The target was a DUF6968 domain-containing protein from Xanthomonadaceae.

Target sequence: MTERIAERSLQYAVRGGGQRKDLVIRIFSPFIVPVGSVNFEVDGVVAGCRWELEGLPEKVSDTTYGADSVQALQLAANIDGVLAALRDKYDFYFRSGEPYFED

Starting nanobody, numbered sequentially along the chain: QVQLQESGGGLEQAGDSLRLSCAASGLTSDNFGMGWFRQAPGKEREFVAYIRWFDGFTYYTNSVKGRFTISRDNAKNTVYLQMNSLKPEDTAVYYCARSDVLNIPTVEPLYDYWGQGTQVTVSS

Backbone model:
């Protein structure tokens, strides 16, 4: 059973819309993928790590896979990369109100 | 700048095979993933398959696992989707896409570069 191991609370606004709303980012404990339990080709031991963004109008969550639990966690924890990829639709802020990204 | 061009779509019968190609230009590093998405008439675009460039890791949606294979040719900067045992429900416009975010294979909004799409039609 995967458990939440990390969380970050932010705010976002839709570009052009202006209203700020709550955003919560969660990362869950990595797990070893049993043979035959997943929908992809397995070349050996595979680990997964689930993450999610809660609060956006669209579903943004996934399981990131890696060669072991360390790699799966490292890749899943790249939350800044995920947020940066969404900047064409949203602006992100710390709860203090300051912009999350410096630009 | 990254540009993507799909080819290989067409009309097939159920049970047939078809290979789609996606030629990519402007690739600058190995830190990206490529995906295939599809959109059937009247439906939202959905994830089909993903390949991570630096290690070749692949991932598939449930409905195509065992039938479709995503692959790459690094020398040609080309991604392929081999579609075997086609079904009428595979009928859609297929899009090639690229994301520079390595921790998400299936989340459409995180793909920044898209091809124009190629039509695949499967009759019963």
């Amino acid at each position: 059973m995967t458990e939440r191991i990390a969380e970050r609370s932010l705010q976002y606004a839709v570009r052009g819309g202006g209203q700020r709303k709550d955003l919560v980012i969660r990362i869950f404990s990595p797990f070893i993928v049993p043979v035959g339990s997943v929908n992809f080709e397995v070349d050996g031991v595979v680990a997964g790590c689930r993450w999610e963004l809660e609060g956006l109008p669209e579903k943004v969550s996934d399981t990131t896979y890696g060669a072991d639990s360390v790699q799966a966690l490292q890749l899943a924890a790249n939350i800044d990369g995920v947020l940066a990829a969404l900047r064409d639709k949203y602006d992100f802020y710390f709860r203090s109100g300051e912009p999350y990204f410096e630009d | 700048q990254v540009q993507l061009q799909e080819s290989g779509g067409g009309l097939e019968q159920a049970g047939d095979s078809l290979r789609l190609s996606c030629a990519a230009s402007g690739l600058t590093s190995d830190n990206f993933g490529m995906g295939w998405f599809r959109q059937a008439p009247g439906k939202e675009r959905e994830f089909v398959a993903y390949i991570r460039w630096f290690d070749g890791f692949t991932y598939y949606t449930n409905s195509v696992k065992g039938r479709f294979t995503i692959s790459r040719d690094n020398a040609k900067n080309t991604v392929y989707l081999q579609m075997n045992s086609l079904k009428p429900e595979d009928t859609a416009v297929y899009y090639c896409a690229r994301s520079d975010v390595l921790n998400i294979p299936t989340v459409e909004p995180l793909y920044d570069y898209w091809g124009q799409g190629t039509q695949v039609t499967v009759s019963s």

All structures were computer models, and every effect on binding was predicted by evaluating their interfaces, not measured.

The first mutant was Ile104Leu+Leu110Trp, both in the binder's CDR3. Ile104 had rested on target Trp51, and Leu110 on the target's helical residues Val82, Ala85 and Leu86. The mutant ranked far lower than the starting design and was dropped. No reliable binding pose emerged, so there were no contacts to interpret, although tryptophan may have been too bulky to lie against the helix.

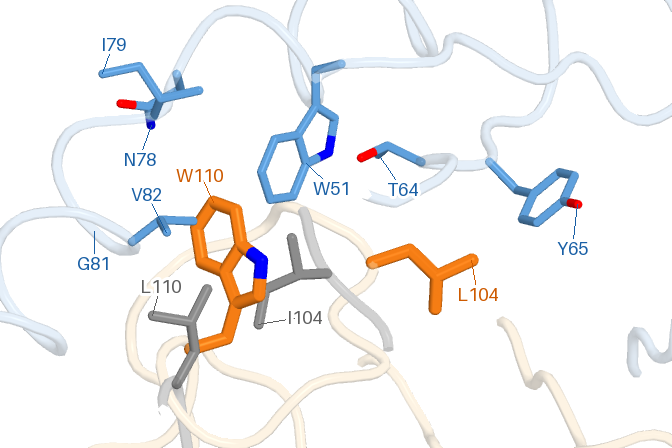
Ile104Leu+Leu110Trp, with old side chains in gray, new ones in orange and target residues, including Trp51, Gly81 and Val82, in blue. The close-ups each come from a single predicted structure, whose polar contacts are dashed; only those that persist from model to model count as bonds in the text.

Ile104Lys+Asp112Lys replaced the same isoleucine, along with a CDR3 aspartate that only grazed target Ala85. The predicted effect was strongly negative, and the starting design stayed. Again the binder could not be placed with confidence. A charge beside target Trp51 may have been costly, but the two swaps could not be separated.

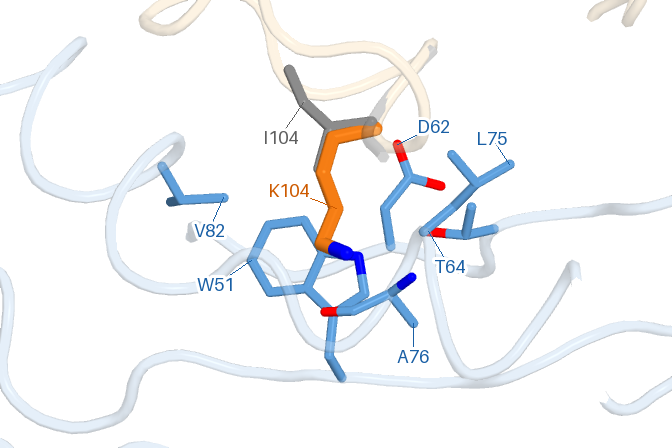
Ile104Lys laid onto the earlier design's pose, near target Trp51, Asp62 and Thr64.

Pro105Ile+Asp112Lys repeated the swap beside target Ala85 and removed a CDR3 proline that lay against target Asp62. The modelled interface improved greatly, and this became the best design so far. Ile105 made a backbone hydrogen bond to target Asp62 and packed against Tyr65. Lys112 formed a salt bridge with target Asp88, leaned on Ala85 and hydrogen-bonded to its backbone. Both swaps plausibly helped: isoleucine has the backbone NH that proline lacks for pairing with a strand, and lysine complements an acidic neighbor that aspartate would repel.

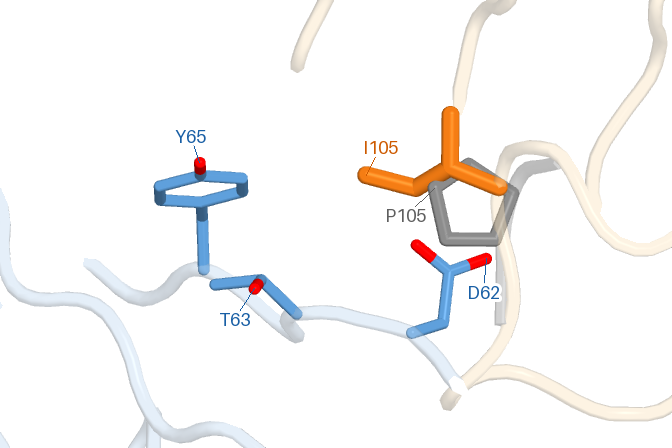
Pro105Ile beside target Asp62, Thr63 and Tyr65.

Built on that design, Ile104Met+Ile105Trp changed the isoleucines lying on target Trp51 and Tyr65, respectively. It was computed to be highly unfavorable and was discarded. Met104 touched target Trp51 and Asp62, and Trp105 kept the backbone bond while spreading over target Thr63, Thr64 and Tyr65. However, binder Val107 lost its hold on target Val60 and Asp62, suggesting that the added bulk displaced the next part of the loop.

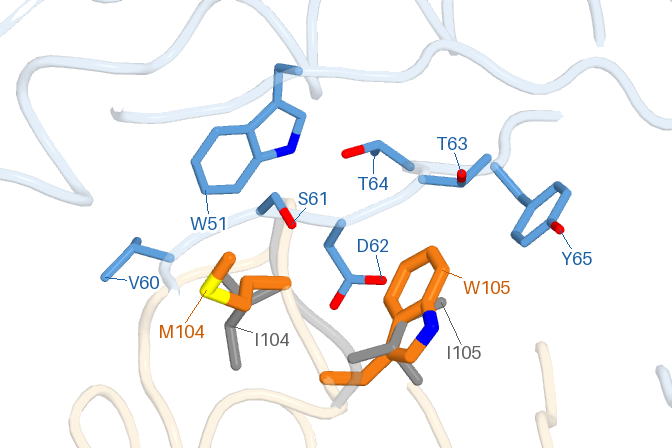
Ile104Met+Ile105Trp with target Trp51 and the stretch from Val60 to Tyr65.

In Ile104Asn+Pro109Ile, the isoleucine on target Trp51 was swapped together with a CDR3 proline that only brushed target Glu58, Leu86 and Lys89. This mutant ranked higher, and both swaps were carried forward into the best design so far. Ile109 now packed against those same residues, whereas Asn104 made only faint contact with target Trp51 and Asp62. Binder Asn103 and Leu110 moved onto target Trp51, and Asn103 gained a hydrogen bond to the side chain of target Asn78 while losing those to its backbone and to Thr64. The gain may have come from better filling at position 109, from this resettling of the loop, or from both.

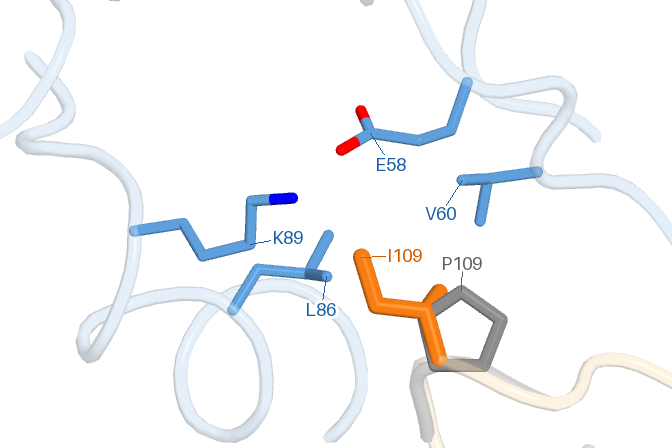
Pro109Ile among target Glu58, Val60, Leu86 and Lys89.

Thr58Phe+Ile105Leu altered a CDR2 threonine at the fringe of target Asn39 and the isoleucine that engaged target Asp62 and Tyr65. The ranking was essentially unchanged, and neither swap was kept. Phe58 reached target Glu41, and Leu105 reproduced the contacts of isoleucine. A similarly sized aliphatic side chain with the same backbone NH apparently served about as well.

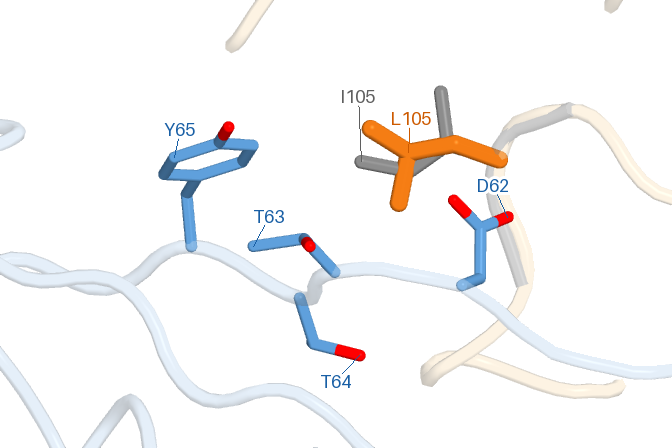
Ile105Leu along target Asp62, Thr63, Thr64 and Tyr65.

Tyr59Lys+Ile105Phe changed a CDR2 residue and a CDR3 residue that both lay against target Tyr65. The result was expected to be a weaker binder and was set aside. Lys59 scarcely reached that tyrosine, while Phe105 kept the backbone bond and covered target Thr64 and Tyr65. Loss of aromatic packing at position 59 was a plausible cause, as was an oversized ring at 105.

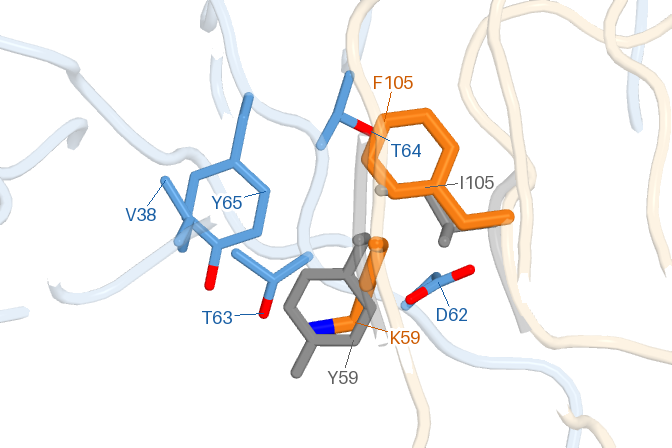
Tyr59Lys+Ile105Phe around target Asp62, Thr64 and Tyr65.

Next came Arg52Met+Val101Ala. Arg52 in CDR2 had hydrogen-bonded to target Thr64 and the backbone of Tyr65, and Val101 in CDR3 had covered target Gly81 and Val82. The modelled interface deteriorated, so both original residues stayed. Met52 found no stable contact, Ala101 reached only target Val82, and binder Leu102 and Asn103 came away from target Leu75. Methionine cannot donate the hydrogen bonds of arginine, and alanine covers less surface than valine, so either could have contributed.

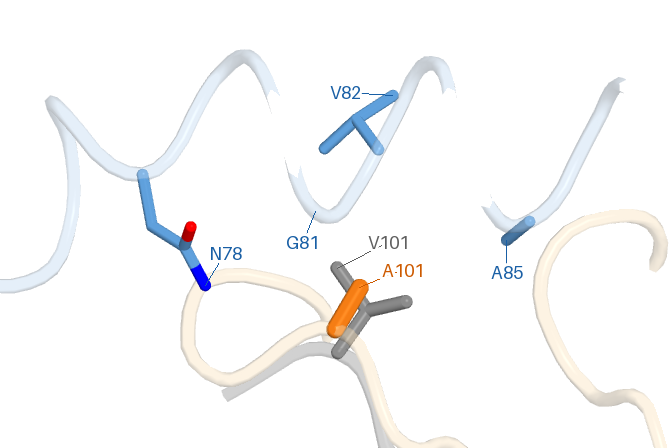
Val101Ala facing target Asn78, Gly81, Val82 and Ala85.

Thr58Pro+Asn103Leu paired the peripheral threonine near target Asn39 with a central CDR3 residue. Asn103 had nestled among target Trp51, Thr64, Leu75, Ala76 and Asn78, hydrogen-bonding to the last two through its side chain and to Trp51 through its backbone. The predicted effect was neutral, and the mutant was not adopted. Pro58 only skimmed target Phe40. Leu103 kept the backbone bond, lost the side-chain bonds and traded target Leu75 for Val82, so hydrophobic packing may have offset the polar losses.

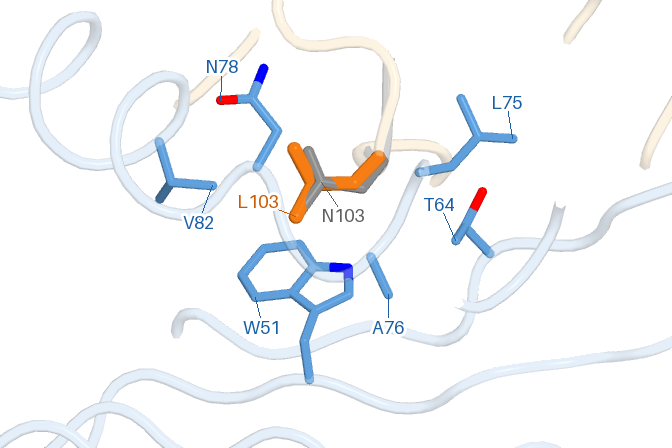
Asn103Leu among target Trp51, Thr64, Leu75, Ala76, Asn78 and Val82.

Ile105Pro+Val107Leu restored proline where isoleucine had engaged target Asp62 and Tyr65, and enlarged a CDR3 valine resting on target Val60 and Asp62. It ranked far below the best design so far. Pro105 still touched target Asp62 but lost the backbone bond and the contact with Tyr65, while Leu107 added target Ser61 to the valine's contacts. This supported the inference that position 105 needs a backbone NH, although a cost from Leu107 could not be excluded.

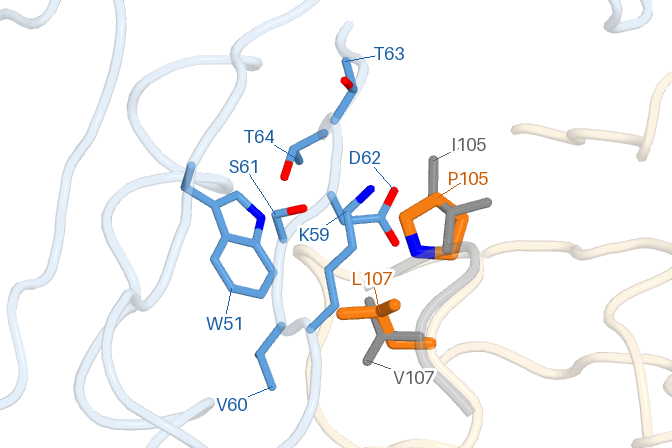
Ile105Pro+Val107Leu near target Val60, Ser61, Asp62 and Thr63.

Asn104His+Lys112Tyr replaced the asparagine loosely adjoining target Trp51 and Asp62, and the lysine bonded to target Ala85 and Asp88. The pair was computed to be very unfavorable and went no further. His104 lay against target Asp62, while Tyr112 hardly met Asp88 and no longer held Ala85. The lost salt bridge was a likely cause, though binder Leu110 also slipped off target Trp51.

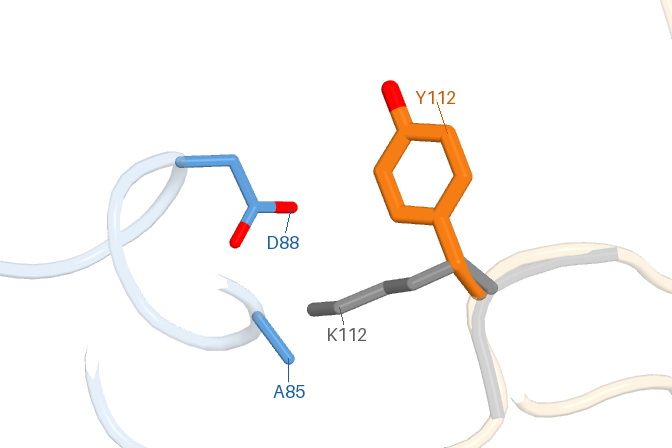
Lys112Tyr opposite target Ala85 and Asp88.

Thr58His+Asn104Met involved two lightly engaged residues, one near target Asn39 and the other near target Trp51 and Asp62. Its predicted effect was negative, and it was dropped. His58 gained packing against target Glu41, and Met104 against Asp62. Elsewhere, binder Val101 left target Gly81, and binder Asn103 lost its packing on target Trp51 and bonded to the backbone of Asn78 instead of its side chain. Since other swaps at 58 had been tolerated, a disturbance of the loop by Met104 seemed the likelier explanation.

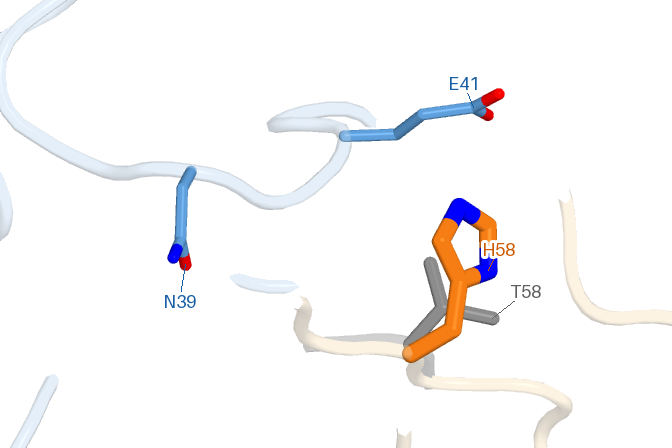
Thr58His next to target Asn39 and Glu41.

Gly56Asp+Val101Ile changed a CDR2 glycine that grazed target Glu41 and the valine on target Gly81 and Val82. It ranked about level with the best design so far, which was retained. Asp56 made no lasting contact, and Ile101 covered the same helical patch as valine, which apparently had room for a slightly larger side chain. Binder Asn103 lost some packing without an evident net cost.

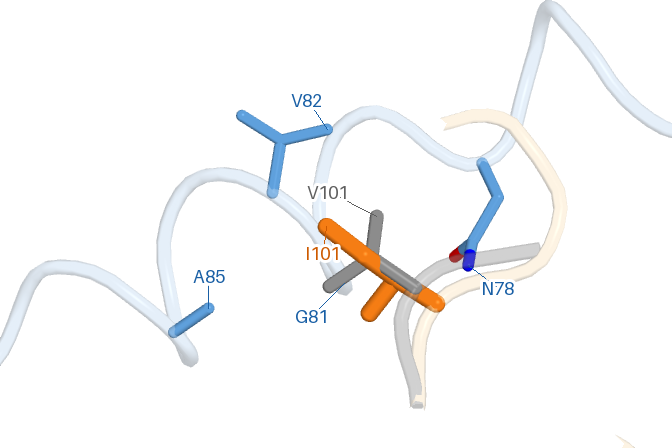
Val101Ile facing target Asn78, Gly81, Val82 and Ala85.

Tyr59Met+Asn103Phe swapped the tyrosine on target Tyr65 and the asparagine bonded to target Trp51, Ala76 and Asn78. This mutant was expected to be a much weaker binder and was not kept. Met59 touched target Phe40 and Tyr65. Phe103 retained the asparagine's packing partners and added target Val82, but lost the side-chain hydrogen bonds, and binder Val101 left target Gly81. Leucine had given up those bonds without a net penalty, so crowding at 103 or loss of the ring at 59 was more plausible.

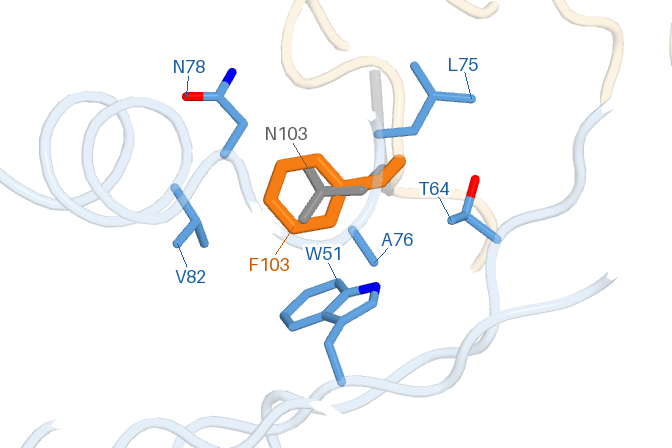
Asn103Phe among target Trp51, Thr64, Leu75, Ala76, Asn78 and Val82.

Tyr59Phe+Ile105Leu again changed two residues lying on target Tyr65. The modelled interface neither improved nor deteriorated appreciably, and the swaps were left out. Phe59 packed against target Asn39, Phe40 and Tyr65, and Leu105 once more kept the backbone bond to target Asp62. This suggested that the ring at position 59 mattered more than its hydroxyl.

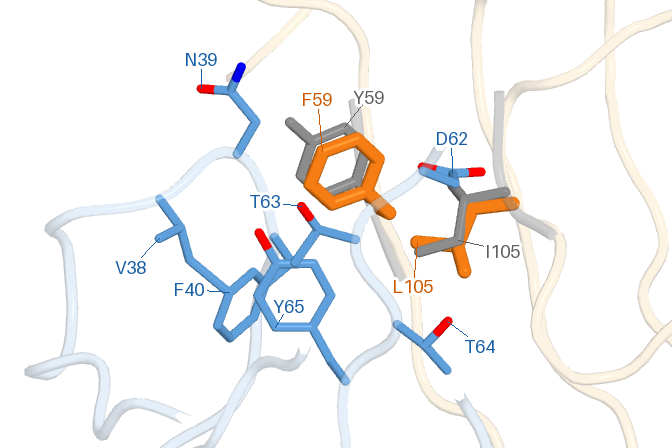
Tyr59Phe+Ile105Leu with target Asn39, Phe40, Asp62 and Tyr65.

Asn104Tyr+Lys112Tyr put tyrosines in place of the asparagine near target Trp51 and Asp62 and the lysine that held target Ala85 and Asp88. The mutant ranked much lower and was discarded. Tyr104 packed against target Trp51 and Asp62, but Tyr112 had no stable partner, and binder Asn103 lost packing on target Trp51 and Asn78. As before, the missing salt bridge probably hurt, perhaps together with bulk at 104.

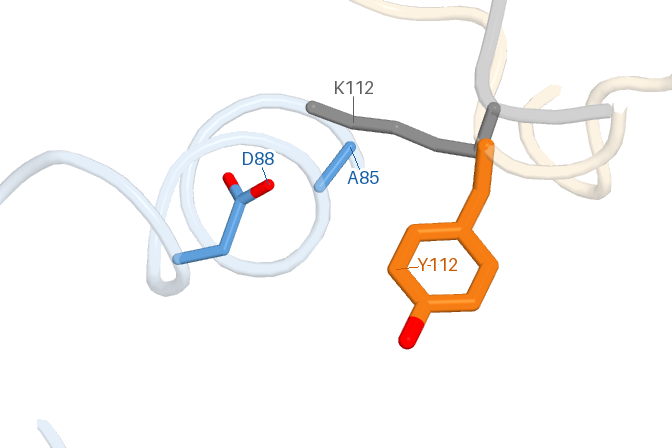
Lys112Tyr shown with target Ala85 and Asp88.

Leu102Asp+Leu110Met replaced two CDR3 leucines, the first on target Leu75 and the second on target Trp51, Val82 and Leu86. It was computed to be unfavorable and was not adopted. Asp102 only brushed target Thr64, Leu75 and Asn78, and Met110 exchanged target Trp51 for Ala85. Binder Val101 also lost target Val82. A carboxylate was probably a poor partner for the nonpolar target Leu75, though reduced packing on Trp51 may have added to the cost.

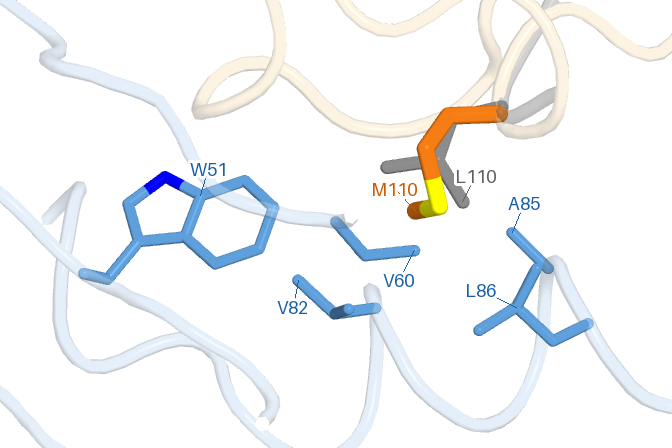
Leu110Met among target Trp51, Val60, Val82, Ala85 and Leu86.

The best design overall carried Ile104Asn+Pro105Ile+Pro109Ile+Asp112Lys. It ranked far higher than the starting nanobody, and its interface was predicted with confidence.

Final sequence: QVQLQESGGGLEQAGDSLRLSCAASGLTSDNFGMGWFRQAPGKEREFVAYIRWFDGFTYYTNSVKGRFTISRDNAKNTVYLQMNSLKPEDTAVYYCARSDVLNNITVEILYKYWGQGTQVTVSS

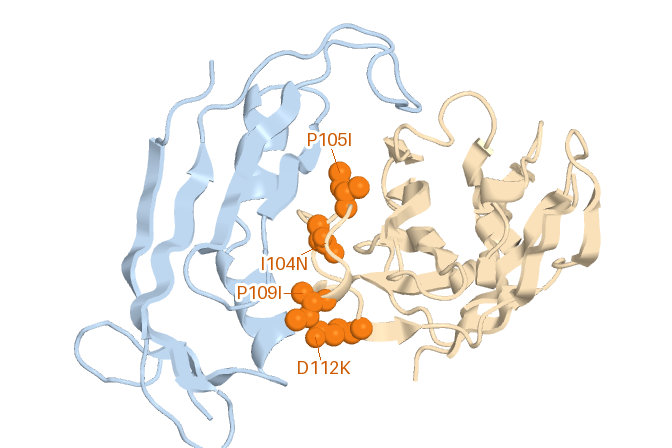
The whole final complex, with the target in pale blue, the binder in pale orange and side chains that differ from the start as orange spheres.

Taken together, the predictions favored a binder whose CDR3 paired with the target strand around Asp62 while covering Trp51 and the neighboring helical surface. On the strand side, that meant a backbone NH and a medium aliphatic side chain, isoleucine or leucine, at binder position 105, followed by a hydrogen-bonding Thr106 and a compact Val107. On the helical side, they favored valine or isoleucine at binder position 101, leucines at 102 and 110, isoleucine at 109, and lysine at 112 to meet target Asp88. Binder position 103 accepted asparagine or leucine, and 104 did best as a lightly engaged asparagine. CDR2 contributed the hydrogen bonds of Arg52 and aromatic rings at 57 and 59 against target Tyr65, while positions 56 and 58 seemed to matter little.

The predictions argued against proline at binder position 105, aromatic rings at 103 to 105, long side chains at 104, tryptophan at 110, an acid at 102 and loss of the positive charge at 112. Because the swaps came in pairs, these preferences remained inferences. Added contact at a swapped residue was a poor guide on its own, since it often came with lost contacts elsewhere in the loop.